Interviewer: The target is a conserved domain protein from Aquificota, possibly just one domain of it.

Its sequence is: MKVKVSVDQDLCTACALCYDELPEVYEDRGDGIAKVKDDVGGDGAVIEGEIAERAAEISEECPSGALVTEIIEE

The starting binder is an antibody Fv: VH: QVQLVQSGAEVVKPGASVKVSCKASGYTFTNYFFHWVRQAPGQGLEWIGSIVYETGYPNYAQKFQGRATLTVDTSISTAYMELSRLRSDDTAVYYCTRASARDYAYMEVWGKGTTVTVSS VL: DIVMTQTPLSLSVTPGQPASISCKSSQSLLRFSGKNVLSWYLQKPGQSPQSLIYKASNRYSGVPDRFSGSGSGTDFTLKISRVEAEDVGVYYCGQGRKMPFTFGSGTKVEIK

In silico complex, binder last:
Amino acid sequence: MKVKVSVDQDLCTACALCYDELPEVYEDRGDGIAKVKDDVGGDGAVIEGEIAERAAEISEECPSGALVTEIIEE
Amino acid sequence: QVQLVQSGAEVVKPGASVKVSCKASGYTFTNYFFHWVRQAPGQGLEWIGSIVYETGYPNYAQKFQGRATLTVDTSISTAYMELSRLRSDDTAVYYCTRASARDYAYMEVWGKGTTVTVSS
Amino acid sequence: DIVMTQTPLSLSVTPGQPASISCKSSQSLLRFSGKNVLSWYLQKPGQSPQSLIYKASNRYSGVPDRFSGSGSGTDFTLKISRVEAEDVGVYYCGQGRKMPFTFGSGTKVEIK
């Protein structure tokens, strides 16, 4: 499974769900608002495998709709 | 101290809509979520949905998608739940609850409930 | 949807005796961080629910220490070390791991 990950920072409530649950992909940008980690590729990065599945699950759990995942079949 | 003050009881006919209000008083400085939960007579609790207070971003249980509308008016610290096309099995007490942004999944403060009776 | 199963459906307890309520979820409520997204509520007769426990074991401010929560994953327990008359009501567990949030069917606690 391949997933494109991004964060709509205007929607993020700084609830910390994503970087508390999946610190491999998400981090605090410095004020509680989430971002995709630079070493994963930053906003719009494509990730794959088990981590991609976890990111998709966490994006569904985001109560503000800030976590965006797009499943890529390739 | 945070209190959630809900609007008064409603008696409505099948097919109508109802709009319940929930005003937060006392303390309002942080991001938080309103949740709506209902309880039919003699039954358990059923989650309807949630709304982000500051942005108005809603989440709905699929059962209520298309019938429930959650809104907020931040100028008066008030959340609203509107339920349309009412049926007799929508008769229930409707609760608003509040969760902080950090603990959005935990309903910390509960309103006293608004009884909605759907009667032909 | 995550199904929450409470047992027993009712308890009749002699005052001062312990009580134990079980809550079982159809899916794990454990997040990757190790947090269990499980709450306990009490609805006293004629009242709205009040929140007792969050994160499976954390008491809210003002909740007596005779209430304790435990468990992880799919199996959770609420214990009352000494039941008092004011503890009468219906107890609910609720999960917030996945939307829609769901609740157990309740456990009615009465004094005999």

Where is the site?

Designer: It spans acidic helical stretches, including target Asp20, Glu21, Glu57 and Glu61, and loops around Thr13 and Pro63. Numbering runs sequentially along each chain, and residues without a heavy-chain or light-chain label are the target's. All structures and outcomes here are computed, with no experimental confirmation.

Interviewer: The starting design is the current lead. Its light-chain Arg31, in CDR-L1, rests against target Leu17 and Glu21. Which way does R31W shift affinity?

Designer: Sharply downward, in the prediction, so the arginine stays. The mutant cannot be placed reliably on the target, which leaves no contacts to explain the drop.

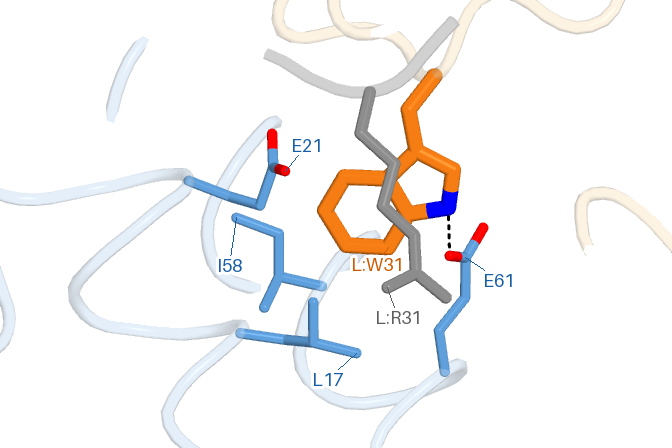
Light-chain R31W is shown with Leu17, Glu21, Ile58 and Glu61, with the old side chain gray, the new one orange and target residues blue. Here and below, any dashes link polar atoms that lie close in one sampled model; the discussion ignores those that don't recur across predictions.

Interviewer: Heavy-chain Ala105, in CDR-H3, makes no consistent contact. True or false: A105Y boosts affinity.

Designer: False; predicted affinity stays about level. The tyrosine reaches target Leu17, but that apparently adds little, and it is not kept.

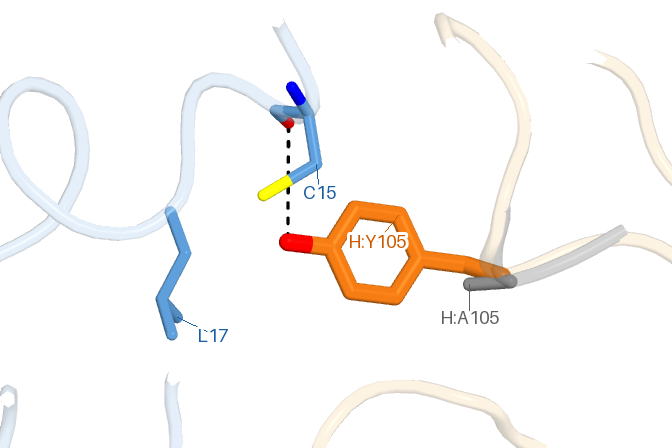
Heavy-chain A105Y is shown with target Cys15 and Leu17, the old binder overlaid on the new pose.

Interviewer: Light-chain Met99, in CDR-L3, lies against target Pro63. What does M99R do to affinity?

Designer: It raises predicted affinity greatly, and this mutant becomes the current lead. The arginine lies along Glu61 and hydrogen-bonds to the backbone of Glu60 and Glu61. Its charged tip probably suits the carbonyl oxygens there, to which methionine cannot donate hydrogen bonds. Light-chain Arg31 also gains a salt bridge to Glu61.

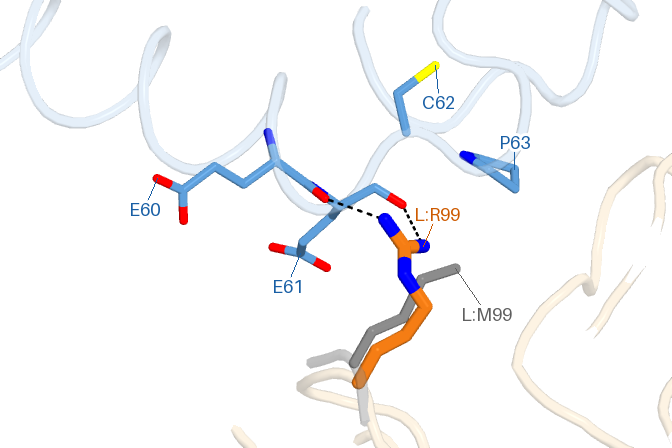
Light-chain M99R is shown with target Glu60, Glu61, Cys62 and Pro63.

Interviewer: Heavy-chain Tyr57, in CDR-H2, covers target Ser64 and Gly65, while heavy-chain Arg102 touches Cys15 and Ala16 and pairs with Asp20. Where do Y57I and R102Y together send affinity?

Designer: Far downward, as modelled, so neither is kept. The isoleucine holds only Ser64, and the new tyrosine merely grazes Cys15. Lost packing and the lost salt bridge may both matter, but their effects cannot be separated.

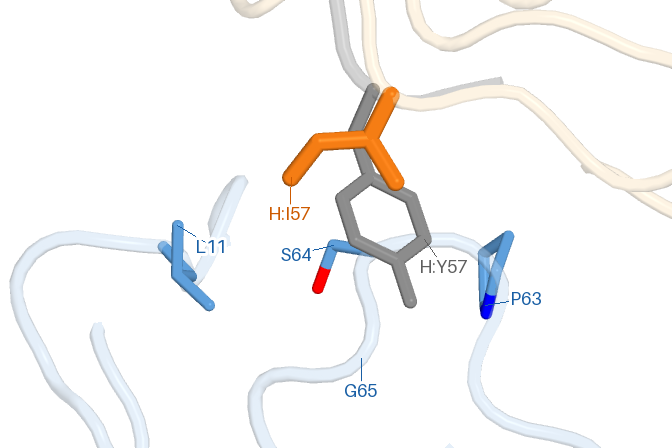
Heavy-chain Y57I is shown with target Leu11, Pro63, Ser64 and Gly65.

Interviewer: Light-chain Arg31 now touches Leu17 and Glu21 and pairs with Glu61. True or false: R31W boosts affinity in this setting.

Designer: True; predicted affinity goes up, and the replacement is kept. The tryptophan spreads over Leu17, Glu21, Ile58 and Glu61, probably burying more nonpolar surface. Only light-chain M99R distinguishes this mutant from the earlier R31W, so that arginine may anchor a pose in which the ring fits.

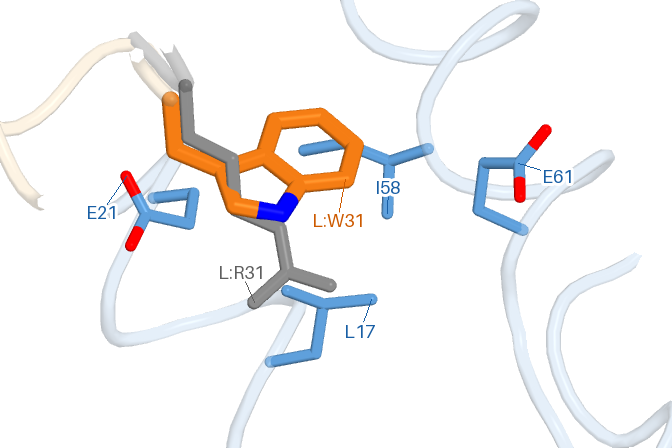
Light-chain R31W is shown with target Leu17, Glu21, Ile58 and Glu61.

Interviewer: Light-chain Arg97, in CDR-L3, forms a salt bridge with target Glu57. What does R97Y do?

Designer: It cuts predicted affinity severely and is dropped. The tyrosine still hydrogen-bonds to Glu57, but a neutral hydroxyl seems a poor substitute for a positive charge on this acidic helix.

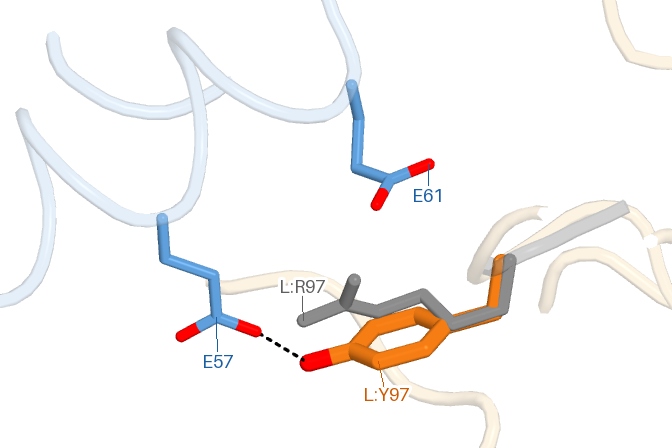
Light-chain R97Y is shown with target Glu57 and Glu61.

Interviewer: Heavy-chain Phe33, in CDR-H1, sits against target Pro63. Predict the direction for F33Y.

Designer: Neither direction; affinity is likely unchanged, and the current lead stands. The tyrosine retains Pro63 and adds packing and a hydrogen bond with Thr13. That bond may only repay the cost of taking water away from the hydroxyl.

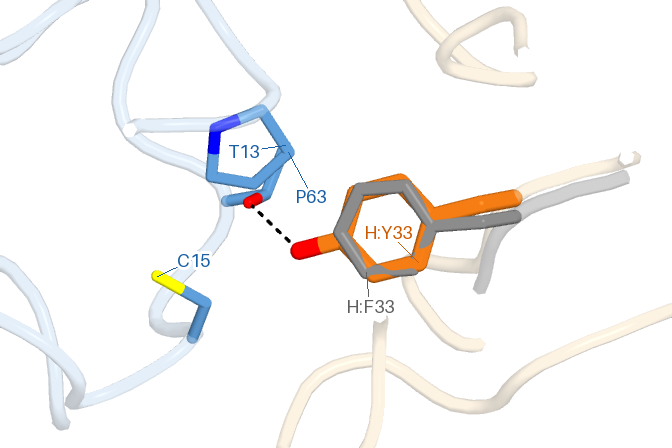
Heavy-chain F33Y is shown with target Thr13, Cys15 and Pro63.

Interviewer: Heavy-chain Ala105 still lacks a steady partner. True or false: A105Y strengthens the current lead.

Designer: False; computed affinity again holds about level, so the alanine remains. The tyrosine touches Leu17 and hydrogen-bonds to the Glu61 backbone, a reminder that extra contacts need not improve a design.

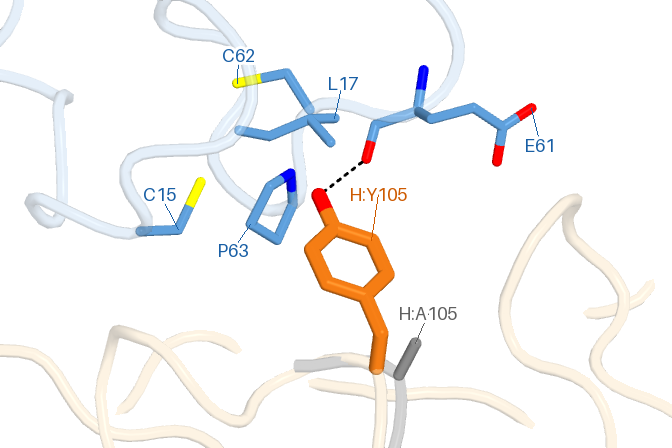
Heavy-chain A105Y is shown with target Cys15, Leu17, Glu61, Cys62 and Pro63.

Interviewer: Heavy-chain Ala101 skims target Thr13, Ala14 and Cys15, and light-chain Lys98 leans on Glu61. What do heavy-chain A101M and light-chain K98R do together?

Designer: They leave predicted affinity about where it is, and neither is carried forward. The methionine settles against those same loop residues, and the arginine adds a salt bridge to Glu57. Light-chain Phe32 loses Ile58, however, so gains and losses may cancel.

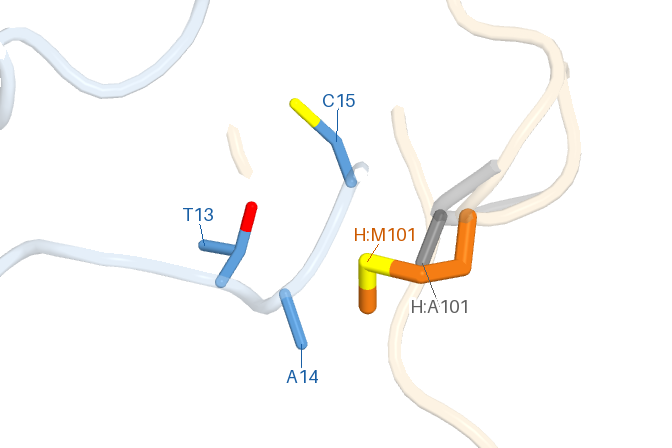
Heavy-chain A101M is shown with target Thr13, Ala14 and Cys15.

Interviewer: Light-chain Phe32 touches Glu21, Arg54, Glu57 and Ile58, with its backbone bonded to Glu21, and heavy-chain Phe33 touches Pro63. Which way do light-chain F32W and heavy-chain F33Y move affinity?

Designer: Upward; affinity likely rises, and both join the current lead. The tryptophan keeps the old contacts and adds Leu22, while the tyrosine bonds to Thr13. Since heavy-chain F33Y alone changes little, the larger light-chain ring probably makes the difference, though it may need the tyrosine's help.

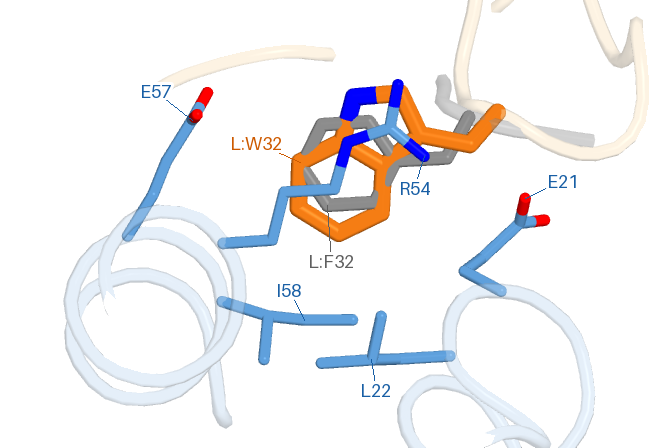
Light-chain F32W is shown with target Glu21, Leu22, Arg54, Glu57 and Ile58.

Interviewer: Light-chain Trp31 and Trp32 together cover the patch around target Leu17, Leu22 and Ile58. True or false: W31R with W32S boosts affinity.

Designer: False; predicted affinity goes down, and both rings stay. The arginine forms salt bridges with Asp20 and Glu21, while the serine bonds to the backbone there and touches Pro23. Neither reaches Leu22 or Ile58, and the polar gains apparently fail to cover that loss.

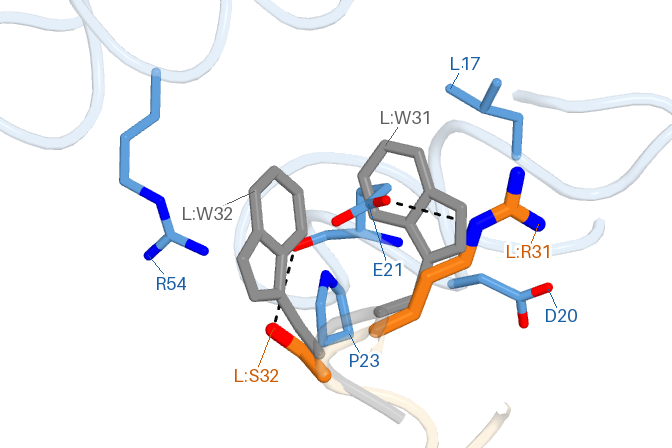
Light-chain W31R and W32S are shown with target Leu17, Asp20, Glu21, Pro23 and Arg54, the old binder overlaid on the new pose.

Interviewer: Light-chain Arg99 now hydrogen-bonds to the backbone of Glu60, Glu61 and Cys62. What does reverting it with R99M do?

Designer: It reduces modelled affinity greatly, so the arginine stays. The methionine returns to Pro63 and its own backbone still bonds to Glu61, but the side-chain hydrogen bonds vanish. They appear to matter even with both tryptophans present.

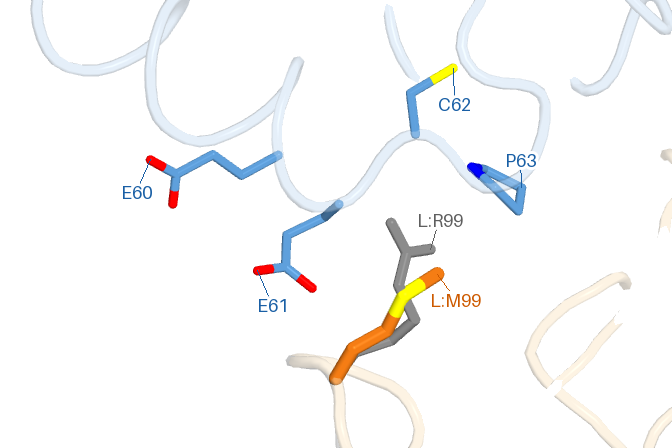
Light-chain R99M is shown with target Glu60, Glu61, Cys62 and Pro63.

Interviewer: Heavy-chain Val52, in CDR-H2, touches target Thr13 and Ser64. In which direction does V52F shift affinity?

Designer: Downward; affinity likely drops, and the valine is retained. The phenylalanine contacts only Thr13, and heavy-chain Asn31 loses its own contact with that residue. The ring may be too bulky to sit between the target's loops.

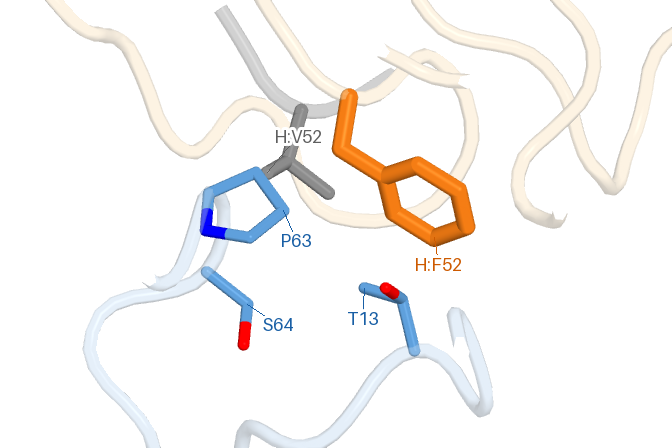
Heavy-chain V52F is shown with target Thr13, Pro63 and Ser64.

Interviewer: Light-chain Trp31 lies across Leu17, Glu21, Ile58 and Glu61. True or false: W31R alone boosts affinity.

Designer: False; expected affinity falls, so the current lead stands. The arginine pairs with Glu61 but gives up Ile58, while light-chain Trp32 loses Leu22 and light-chain Lys35 loses its salt bridge to Glu21. In this setting, broad packing seems worth more than another charge.

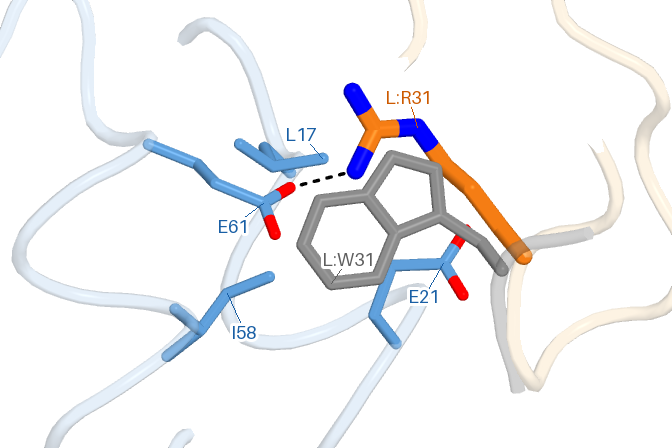
Light-chain W31R is shown with target Leu17, Glu21, Ile58 and Glu61.

Interviewer: Light-chain Lys98 rests on target Glu61. What does K98Y do to affinity?

Designer: It lowers it steeply in the prediction and is discarded. The tyrosine only brushes Glu57 and Glu61, and the backbone of light-chain Arg99 loses its bond to Glu61. Arginine is tolerated here in the earlier paired mutant, which suggests a preference for a flexible, positive side chain.

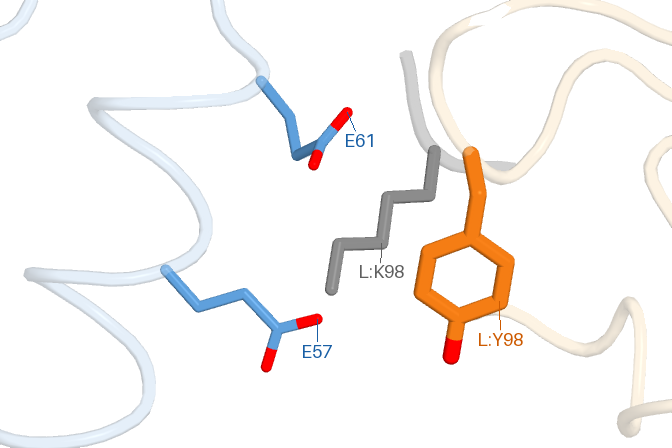
Light-chain K98Y is shown with target Glu57 and Glu61.

Interviewer: Heavy-chain Tyr33 engages Thr13 and Pro63, and light-chain Ser33 bonds to Glu21 through both backbone and side chain. Predict the direction for heavy-chain Y33V with light-chain S33Y.

Designer: Downward; affinity likely drops a long way, and neither is kept. The valine has no stable contact. The new tyrosine reaches Pro23 and bonds to Glu24, but lacks the serine's side-chain bond to Glu21. Either replacement, or both, could be responsible.

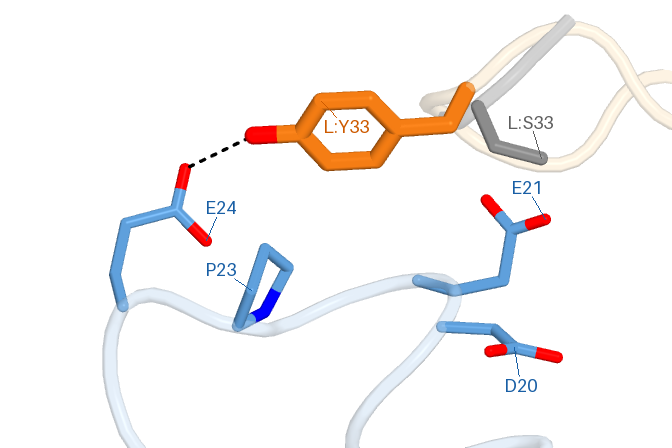
Light-chain S33Y is shown with target Asp20, Glu21, Pro23 and Glu24.

Interviewer: Heavy-chain Tyr104, in CDR-H3, lies against target Pro63. True or false: Y104M boosts affinity.

Designer: False; predicted affinity falls sharply, so the tyrosine stays. The methionine also touches Pro63, so the contacts don't explain the result. Aromatic rings often stack well on proline, which may be what is lost.

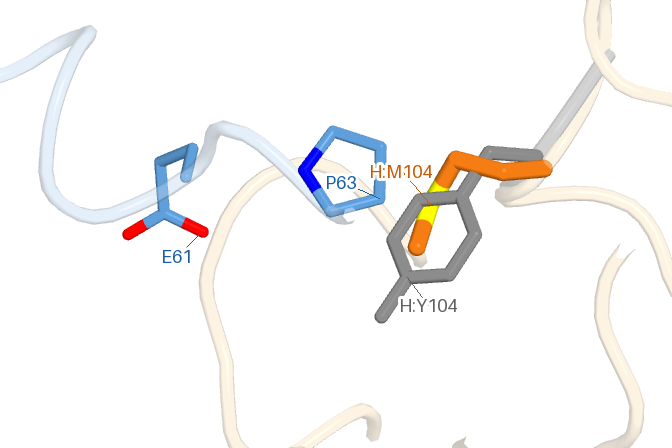
Heavy-chain Y104M is shown with target Glu61 and Pro63.

Interviewer: Light-chain Trp32 spans Glu21, Leu22, Arg54, Glu57 and Ile58. What does W32R do?

Designer: It greatly reduces computed affinity and is not kept. The arginine holds Glu21, touches Pro23 and pairs with Glu24, but leaves the rest of the patch, and light-chain Trp31 loses Ile58. A new salt bridge probably cannot make up for uncovering that nonpolar surface.

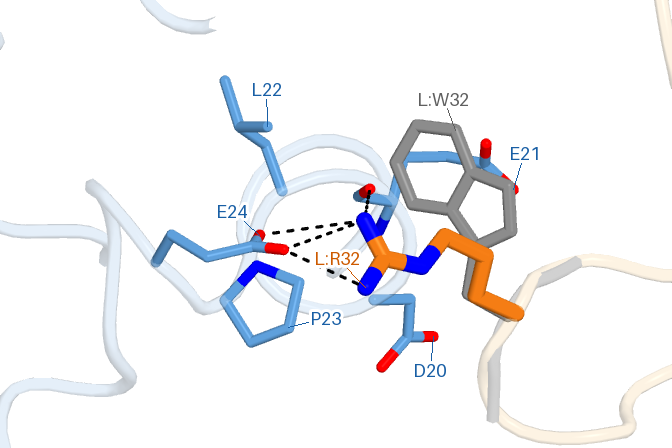
Light-chain W32R is shown with target Asp20, Glu21, Leu22, Pro23 and Glu24.

Interviewer: Which design is best overall?

Designer: The one carrying heavy-chain F33Y and light-chain R31W, F32W and M99R. It is predicted to bind far better than the start, with a confidently modelled interface.

Its sequence is: VH: QVQLVQSGAEVVKPGASVKVSCKASGYTFTNYYFHWVRQAPGQGLEWIGSIVYETGYPNYAQKFQGRATLTVDTSISTAYMELSRLRSDDTAVYYCTRASARDYAYMEVWGKGTTVTVSS VL: DIVMTQTPLSLSVTPGQPASISCKSSQSLLWWSGKNVLSWYLQKPGQSPQSLIYKASNRYSGVPDRFSGSGSGTDFTLKISRVEAEDVGVYYCGQGRKRPFTFGSGTKVEIK

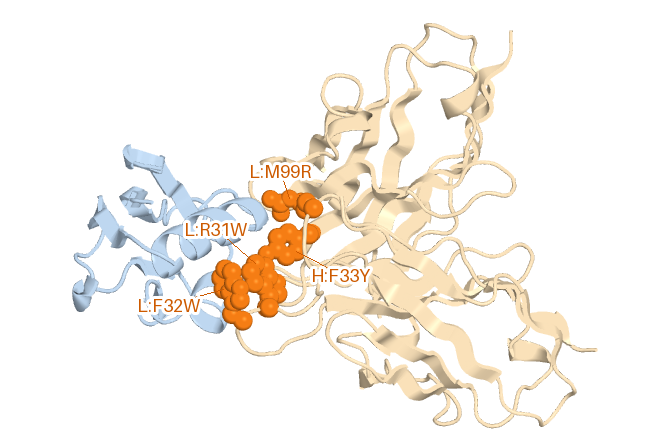
The whole final complex is shown with the target pale blue, the binder pale orange and side chains that differ from the start as orange spheres.

Interviewer: What does this target want from a binder?

Designer: The predictions favor positive side chains in CDR-L3: light-chain Arg99 bonding to the target backbone from Glu60 to Cys62, light-chain Arg97 pairing with Glu57, and light-chain Lys98 against Glu61. With light-chain Arg99 in place, they favor tryptophans at light-chain positions 31 and 32, covering Leu17, Leu22 and Ile58, while light-chain Ser33 and Lys35 hold Glu21.

On the heavy chain, they favor tyrosine at 104 and probably an aromatic ring at 33, both against Pro63, and a compact valine at 52 beside Thr13 and Ser64.

They argue against swapping the CDR-L3 charges for neutral side chains, putting a bulky ring at heavy-chain 52, or trading the tryptophans for salt bridges. Acidic as this target is, the predictions favor charge at its glutamates and exposed backbone, and broad rings over the nonpolar patch between them.